A minibinder for a DUF3800 domain-containing protein

The surface this binder covers is a spread of helices, strands and loops on a DUF3800 domain-containing protein from the Patescibacteria group. Lysines and arginines run across it, mixed with aromatic and other nonpolar side chains.

Target: MANIQHYIFVDESGDPGKPFETNADGNKIPTGASLFYILTAIYLDSVKLFALENEIMEIRQKYGFRSEIKSTIIPLPMYMDLLAIINKIGIPVYYRLVDKQTYKGKFATAGHVKLHNIFDDYNLSKLVLFTTQKQKLTESEVVIDRADRRMYNGDYFSSFDEYLFGRVNTKTIKRIKHITHVNSEYVNAMQLSDLVSGAIKDYFTGKNKDLRRVIDKNYLYKIW

Starting binder: MSLAEEIEERLEKKYPDNPDQVEAFQNDVKFPLKDGTVEGMLEVLGVDPNDPDYDEKAEKVKKMSREEFVDKAEKQFKKFIS

The two are predicted to dock like this:
């Protein structure tokens, strides 16, 4: 029988840029960047991924929903049903949250393109490292949204992939084997990761605390 | 010798059966410790940057000996491998 495969689906909500900048008059002016930046990683082996596909198919049928599942467009009951899959299947969720208004940590002053990408790359690599360590993974596949990485330097994916491999793998253990860049429109697990990111964000902004509360705390791991 | 190198030396000596986890932890800590900032040190110690007590913890780290910092980093390593 083929070996059980291991997948880590990573998504982000918000952006790593500064939400305000100081103009020449000393006034704070909004930049258009969000007040939060959240990275989530969900872990599924191939058995659980198959179960997830079935659960999402049943929920799509229940609500008559055929398009890409996005936190901003699905009805609230459907959103809650999708989040409940985490509990039903037992899907570990690892996340790193930055509230930019209270954030005092490393890279707090990053606000230009180079520092912005370094912050993003560092946080993503830390999530993958901790996820693979806690789940004791080898030969796993990291799945990320292709569109999120294309604008960095024209050859963005190759540079990011080398960084991630170097941060996570060791001389003796290959924690990750492949980094797969996908269009999330075709990947249900990526769409679930987006919903989880959105639920965490809404909880910390206070917009809707009920979404994150659907998820059993035993599956939520905040990484620092 | 850098703080990151001191941590690695301690962990290599104390955890000879975990060479992969020591290397992985070192890959995780050397980046935030690169510029010697208090913020990087707190990152290694697992301090939530949104913690209401962050400034108090930062002041404690400024007064911390290198040996005490390495002891606390080892506690983070133990959590990492548990």
């Amino acid at each position: 029988m083929a070996n059980i495969q291991h997948y880590i689906f990573v998504d982000e909500s918000g952006d790593p840029g500064k939400p305000f900048e100081t103009n020449a008059d000393g006034n704070k002016i909004p930049t258009g960047a969000s007040l939060f930046y959240i990275l989530t990683a969900i872990y599924l082996d191939s058995v659980k991924l198959f179960a997830l596909e079935n659960e999402i198919m049943e929920i799509r049928q229940k609500y008559g929903f055929r398009s890409e599942i996005k936190s901003t467009i699905i009805p609230l009951p459907m959103y809650m049903d999708l989040l409940a899959i985490i509990n039903k299947i037992g899907i570990p969720v690892y996340y790193r949250l930055v509230d930019k208004q209270t954030y005092k940590g490393k890279f707090a002053t990053a606000g230009h393109v180079k520092l912005h990408n370094i912050f993003d790359d560092y946080n993503l690599s830390k999530l993958v490292l901790f996820t693979t360590q806690k789940q004791k993974l080898t030969e796993s596949e990291v799945v990320i949204d292709r569109a999120d990485r294309r604008m960095y330097n024209g050859d963005y994916f190759s540079s990011f992939d080398e960084y991630l491999f170097g941060r996570v793998n060791t001389k003796t253990i290959k924690r990750i084997k492949h980094i797969t860049h996908v269009n999330s429109e075709y990947v249900n697990a990526m769409q679930l990761s987006d919903l989880v990111s959105g639920a965490i964000k809404d909880y910390f902004t206070g917009k809707n605390k009920d979404l994150r509360r659907v998820i059993d705390k035993n599956y939520l791991y905040k990484i620092w | 010798m850098s703080l990151a190198e001191e941590i690695e030396e301690r962990l290599e000596k104390k955890y000879p059966d975990n060479p992969d986890q020591v290397e992985a932890f070192q890959n995780d800590v050397k980046f935030p410790l690169k510029d010697g900032t208090v913020e990087g040190m707190l990152e290694v110690l697992g301090v939530d940057p949104n913690d209401p007590d962050y400034d108090e913890k930062a002041e404690k780290v400024k007064k911390m000996s290198r040996e005490e910092f390495v002891d606390k980093a080892e506690k983070q390593f133990k959590k990492f491998i548990s």

The binder has 82 residues, so every residue we name above that number is the target's, and the rest are the binder's. Each trial makes its swaps on the incumbent, the best design so far, and is compared with it. Structures and outcomes alike are computed, and experiments might disagree.

Trial 1. We begin in helix 2, with D to E at position 20 and E to D at position 23. D20 forms a salt bridge with R175 and touches T170 and I173, while E23 lies against T170 and K171. Predicted affinity falls. E20 only grazes I173, D23 hydrogen-bonds to T170 and T172, and D28 loses its salt bridges, although N27 gains contacts. Both charges are preserved, so side-chain length probably matters here.

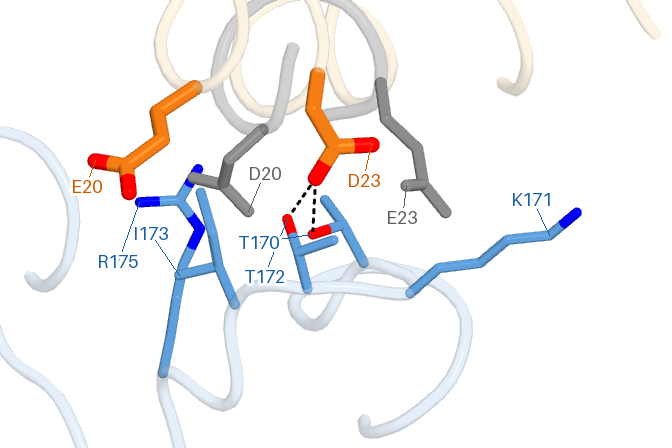
Positions 20 (D to E) and 23 (E to D) beside T170, K171 and R175, with old side chains gray, new ones orange and target residues blue. Throughout, dashed lines are the polar contacts of just the one model drawn; the discussion ignores those that don't recur across predictions.

Trial 2. Next come D to Q at position 20, D to P at 28 and F to S at 80. D20 pairs with R175, D28 with K126 and R167, and F80 rests on L129, F130 and Q133. The predicted loss is large, and the binder has no reliable placement. Lost charges, a lost ring and a proline within a helix could each contribute.

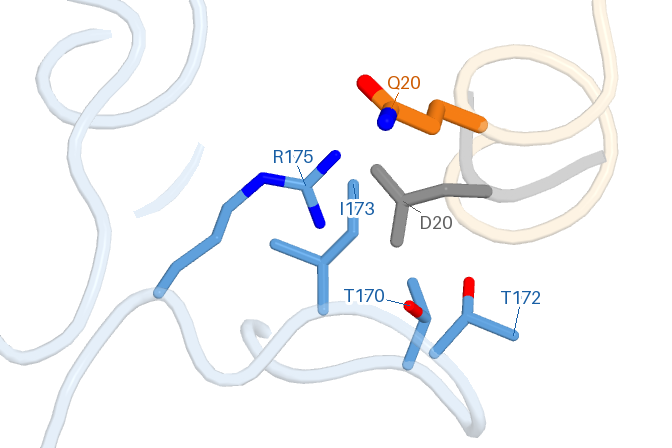
D to Q at position 20, near T170, I173 and R175.

Trial 3. We swap G to D at position 40, in helix 3, and D to E at loop position 48. G40 skims K106, while D48 pairs with K222 and leans on W224. Computed binding drops sharply, leaving no dependable model of the complex. Crowding at 40 or an overlong acid at 48 may be responsible.

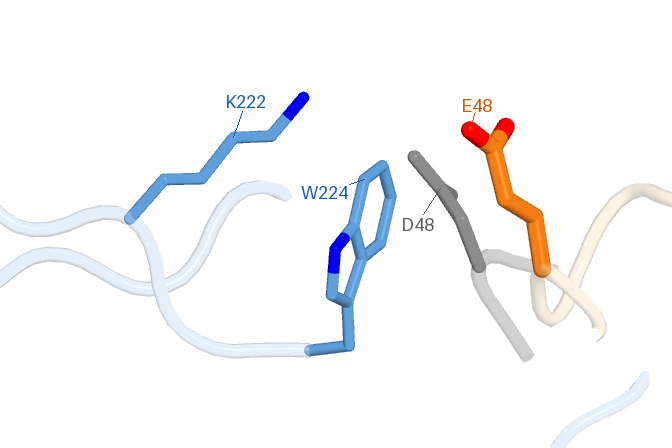
D to E at position 48, with K222 and W224.

Trial 4. Now take F to H at position 31 and D to R at 35. F31 sits against F107, I118 and Y122, and D35 makes a salt bridge with K106. The pair is predicted to weaken binding greatly. H31 keeps only Y122, R35 puts positive charge beside K106, and T37 loses its hydrogen bond to that lysine. Repulsion is a plausible cause, though both positions changed.

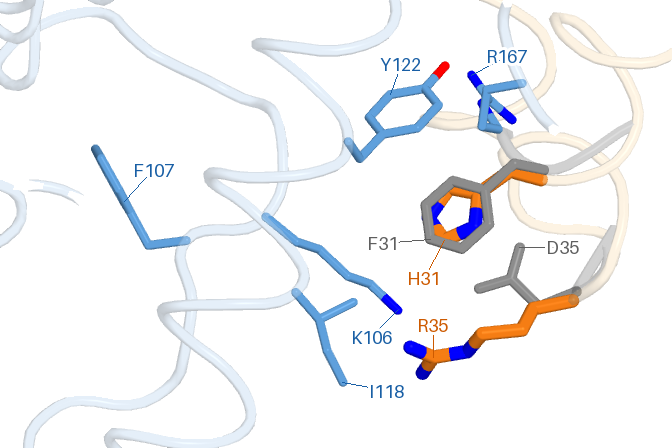
F to H at position 31 and D to R at 35, among K106, F107, I118 and Y122.

Trial 5. Here we have P to A at position 32 and E to Y at 43. P32 brushes K106 and Y122; E43, in helix 3, bridges R96 and K126 and hydrogen-bonds to Y122. Predicted affinity falls steeply, and the docking becomes uncertain. A neutral tyrosine cannot replace those salt bridges, which may explain it.

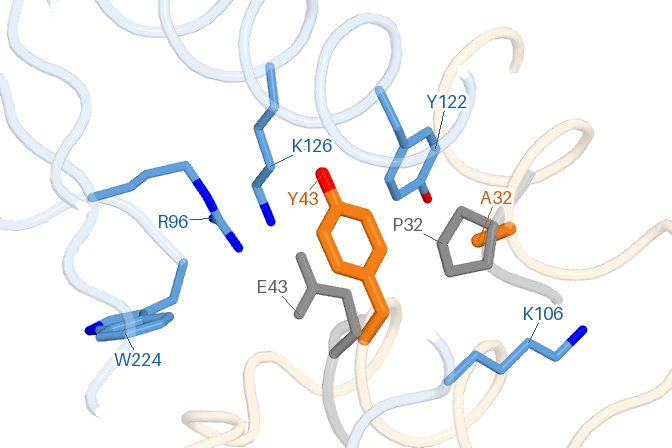
P to A at position 32 and E to Y at 43, near R96, K106, Y122 and K126.

Trial 6. E to Y at position 43, the partner of R96 and K126, now comes with D to E at 35, the partner of K106. We get another large predicted loss, with no trustworthy arrangement. Suspicion falls on the shared tyrosine, though it is never tried alone.

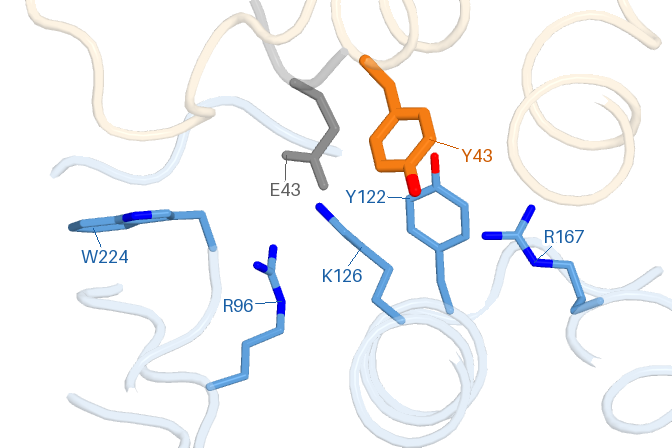
E to Y at position 43, with R96, Y122 and K126.

Trial 7. The swaps are E to D at position 43, Y to W at 54 and K to A at 79. E43 holds R96 and K126, Y54 lies on K104 and hydrogen-bonds to its backbone, and the backbone of K79 bonds to K134. Computed binding goes far down, and the binder's position is unresolved. Aspartate may be too short to reach, and tryptophan lacks the tyrosine hydroxyl.

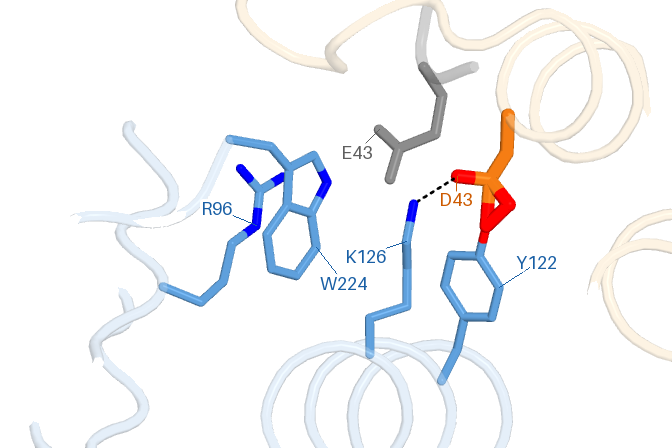
E to D at position 43, facing R96, Y122 and K126.

Trial 8. In the loop after helix 3, we make G to Q at position 46, V to I at 47 and P to V at 49. G46 and V47 graze W224, while P49 nestles against Y103 and W224 and bonds backbone to backbone with K104. The predicted loss is severe, with no convincing fit. Glycine and proline may give this loop the shape it needs.

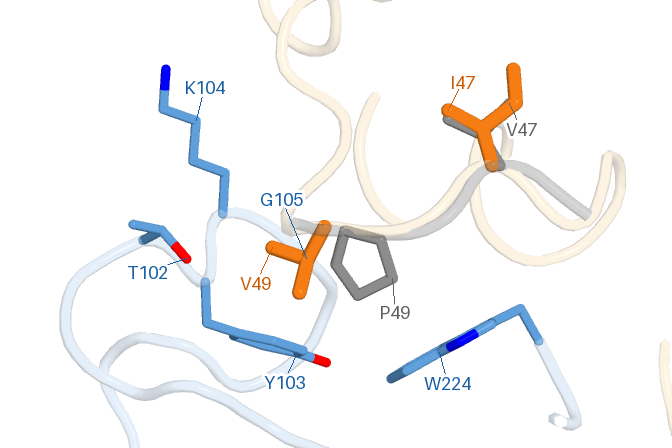
V to I at position 47 and P to V at 49, overlaid on the incumbent's pose near Y103, K104 and W224.

Trial 9. Consider D to L at position 20, T to D at 37 and Y to S at 54. The old residues bond to R175, K106 and K104, respectively. These swaps are predicted to weaken binding substantially, and no clear complex emerges. Leucine cannot pair with arginine and serine offers little packing, so several causes are possible.

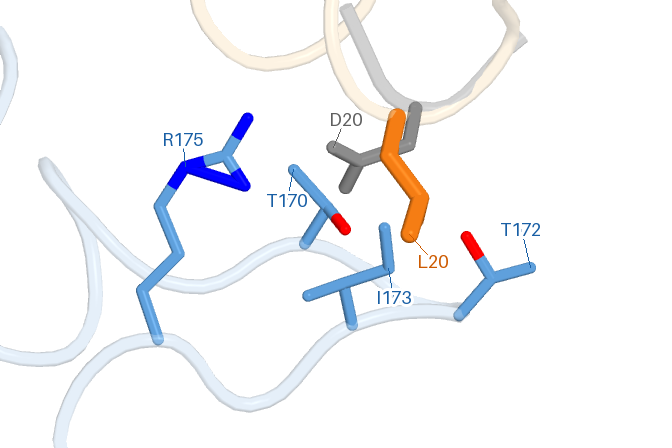
D to L at position 20, overlaid on the incumbent's pose by T170, I173 and R175.

Trial 10. We try E to D at position 23, E to L at 43 and N to S at 50. E23 contacts T170 and K171, E43 bridges R96 and K126, and N50 touches D99 and hydrogen-bonds to T102. Predicted affinity plunges, without a settled binding position. Every replacement of E43 has accompanied a large loss, suggesting that both its charge and its reach matter.

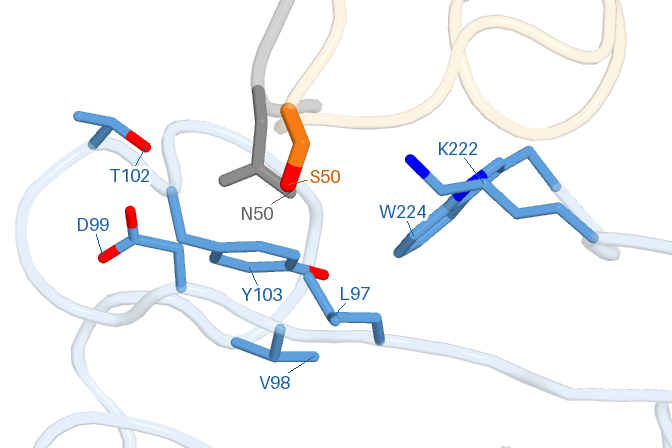
N to S at position 50, overlaid on the incumbent's pose near L97, D99 and T102.

Trial 11. Two rings change, with Y to I at position 54 and F to A at 80. Y54 covers K104, and F80, in helix 5, covers L129, F130 and Q133. Computed binding goes down heavily, and the placement is unreliable. Smaller side chains probably leave these surfaces poorly packed.

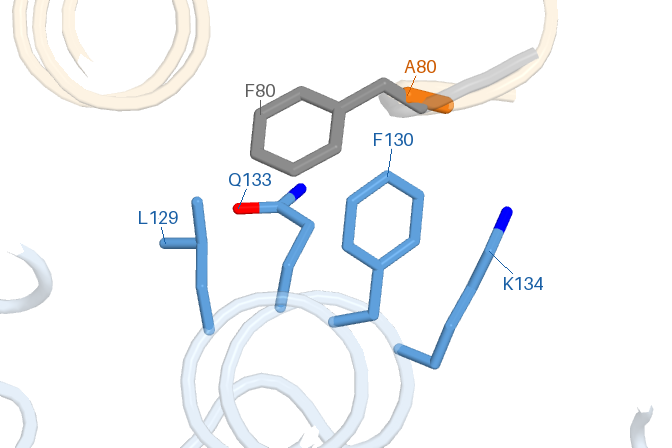
F to A at position 80, overlaid on the incumbent's pose against L129, F130 and Q133.

Trial 12. Next are F to I at position 31, which contacts F107, I118 and Y122, and F to Y at 80, which contacts L129, F130 and Q133. A large predicted loss follows, again without a credible complex. The branched isoleucine or the added hydroxyl may fit badly; we cannot tell which.

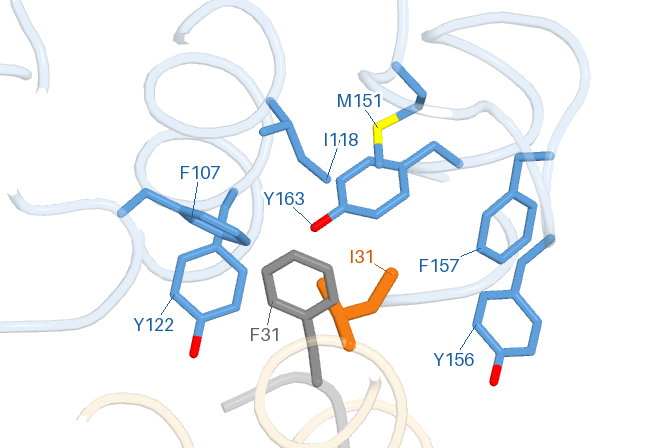
F to I at position 31, near F107, I118, Y122 and Y163.

Trial 13. We swap D to N at position 28 and P to E at 49. D28 pairs with K126 and R167, and P49 sits on Y103 and W224. Predicted affinity falls a long way, with no firm pose to inspect. Neutralizing the acid and freeing the loop are both reasonable suspects.

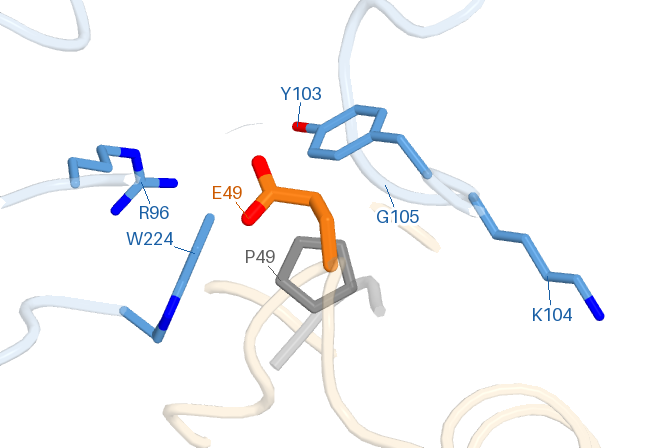
P to E at position 49, overlaid on the incumbent's pose near Y103, K104 and W224.

Trial 14. Now we make F to E at position 31 and T to S at 37. F31 lies against F107, I118 and Y122, and T37 hydrogen-bonds to K106. Predicted affinity rises, and this becomes the incumbent. E31 still touches F107 and Y122, S37 keeps the bond to K106, and the backbone of D28 gains one to R167. So the ring is dispensable. An acid may suit the positive surroundings better than histidine or isoleucine, though the contacts do not establish that.

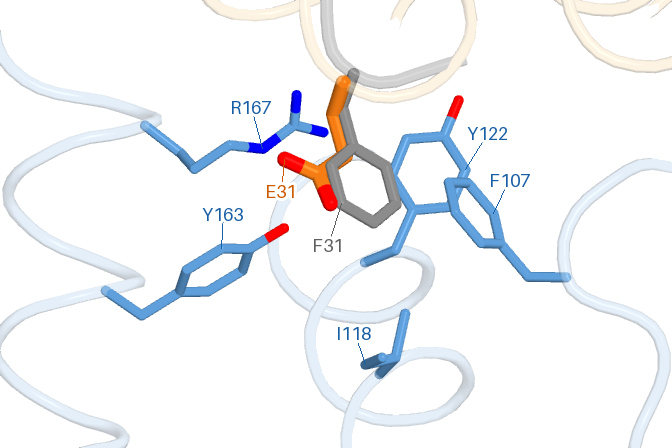
F to E at position 31, among F107, Y122, Y163 and R167.

Trial 15. The swaps are N to K at position 27, P to D at 32 and S to A at 82. In the incumbent, N27 contacts R167, P32 rests on Y122, and S82 grazes K134. Computed binding goes up, and all three carry forward. K27 hydrogen-bonds to the backbones of G166 and N169. D32 pairs with K126, bonds to Y122 and reaches K106 through its backbone, while A82 stays peripheral. These new polar contacts likely outweigh the hydrogen bonds lost by D28, S37 and E43.

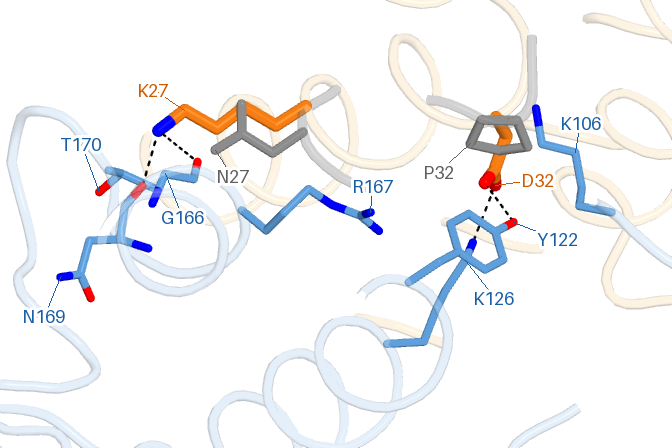
N to K at position 27 and P to D at 32, with K106, Y122, K126, G166 and N169.

Trial 16. We make E to K at position 6, Y to H at 15 and R to D at 66, where none of the old residues has steady contact with the target. Predicted affinity is essentially unchanged, and the incumbent stays. The new side chains make no lasting contact either, which probably explains the indifference.

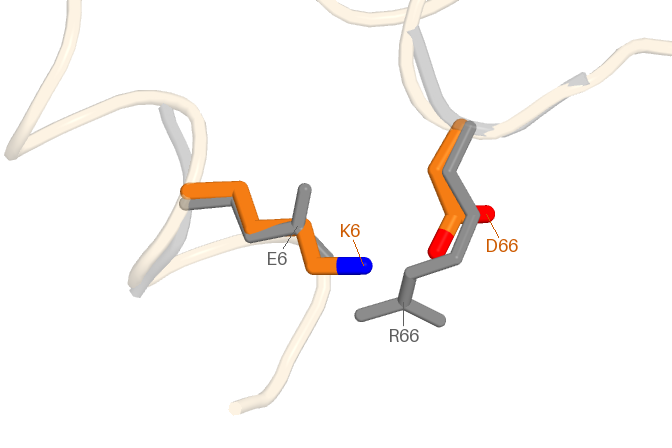
E to K at position 6 and R to D at 66, with no target residue close enough to draw.

Trial 17. Take D to Q at position 48 and K to S at 79. D48 pairs with K222 and touches W224, and K79 bonds through its backbone to K134. The result is a large predicted loss. S79 keeps that bond and Q48 still touches W224, but the salt bridge disappears, as does a bond from N50 to the backbone of L97. The missing charge at 48 is the likelier cause.

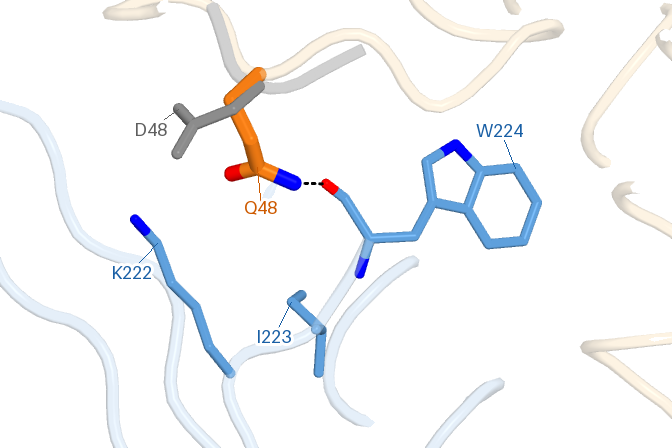
D to Q at position 48, beside K222 and W224.

Trial 18. Here E to K at position 6, away from the interface, joins E to A at 39, which lies against G105 and K106 in helix 3. The pair is predicted to strengthen binding, and both are kept. K6 remains out of contact, A39 keeps the same neighbors, and E43 now packs against W224. A small side chain at 39 may let the helix sit more snugly, but neither swap is tested alone.

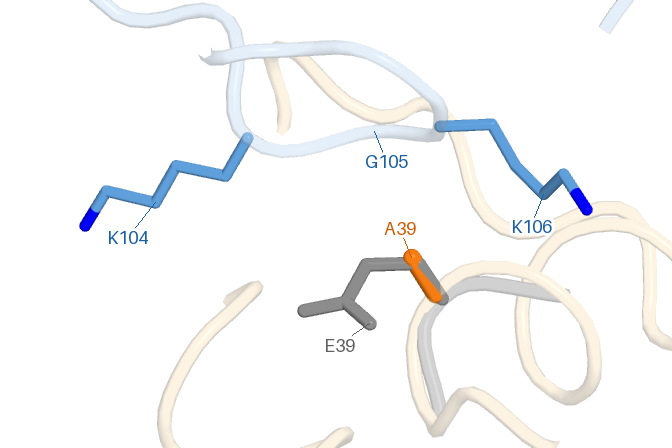
E to A at position 39, next to K104, G105 and K106.

That design is the overall best, with a confidently modelled interface and much higher predicted affinity than the start. It carries K6, K27, E31, D32, S37, A39 and A82.

Final binder: MSLAEKIEERLEKKYPDNPDQVEAFQKDVKEDLKDGSVAGMLEVLGVDPNDPDYDEKAEKVKKMSREEFVDKAEKQFKKFIA

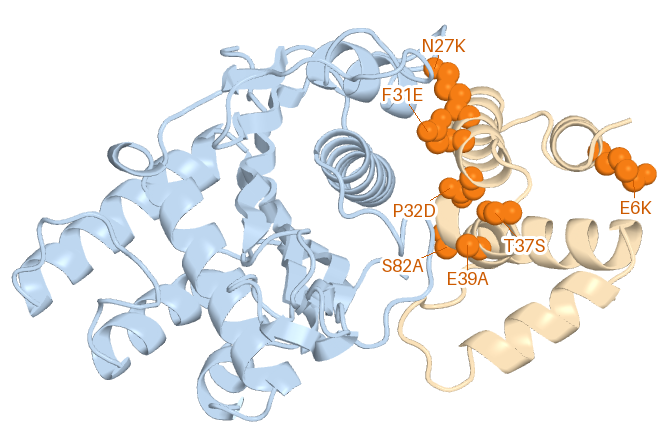
The final complex, with the target pale blue, the binder pale orange and side chains that differ from the start as orange spheres.

So what does this target want? The predictions favor acids of the right length facing its positive residues: D20 at R175, D28 at K126 and R167, D32 at K126, D35 at K106, E43 at R96 and K126, and D48 at K222. They also favor keeping E23 by K171, P49 on Y103 and W224, Y54 on K104 and F80 on the L129 and F130 patch.

Elsewhere, the favored side chains are a lysine at 27 that reaches the target's backbone, a glutamate at 31, which ends up hydrogen-bonded to Y163, and a small alanine at 39. Because swaps always came in groups, these preferences are inferences. The predictions argue against neutralizing or resizing the salt-bridging acids, placing positive charge beside K106, reshaping the loop from 46 to 49, or replacing the rings at 54 and 80.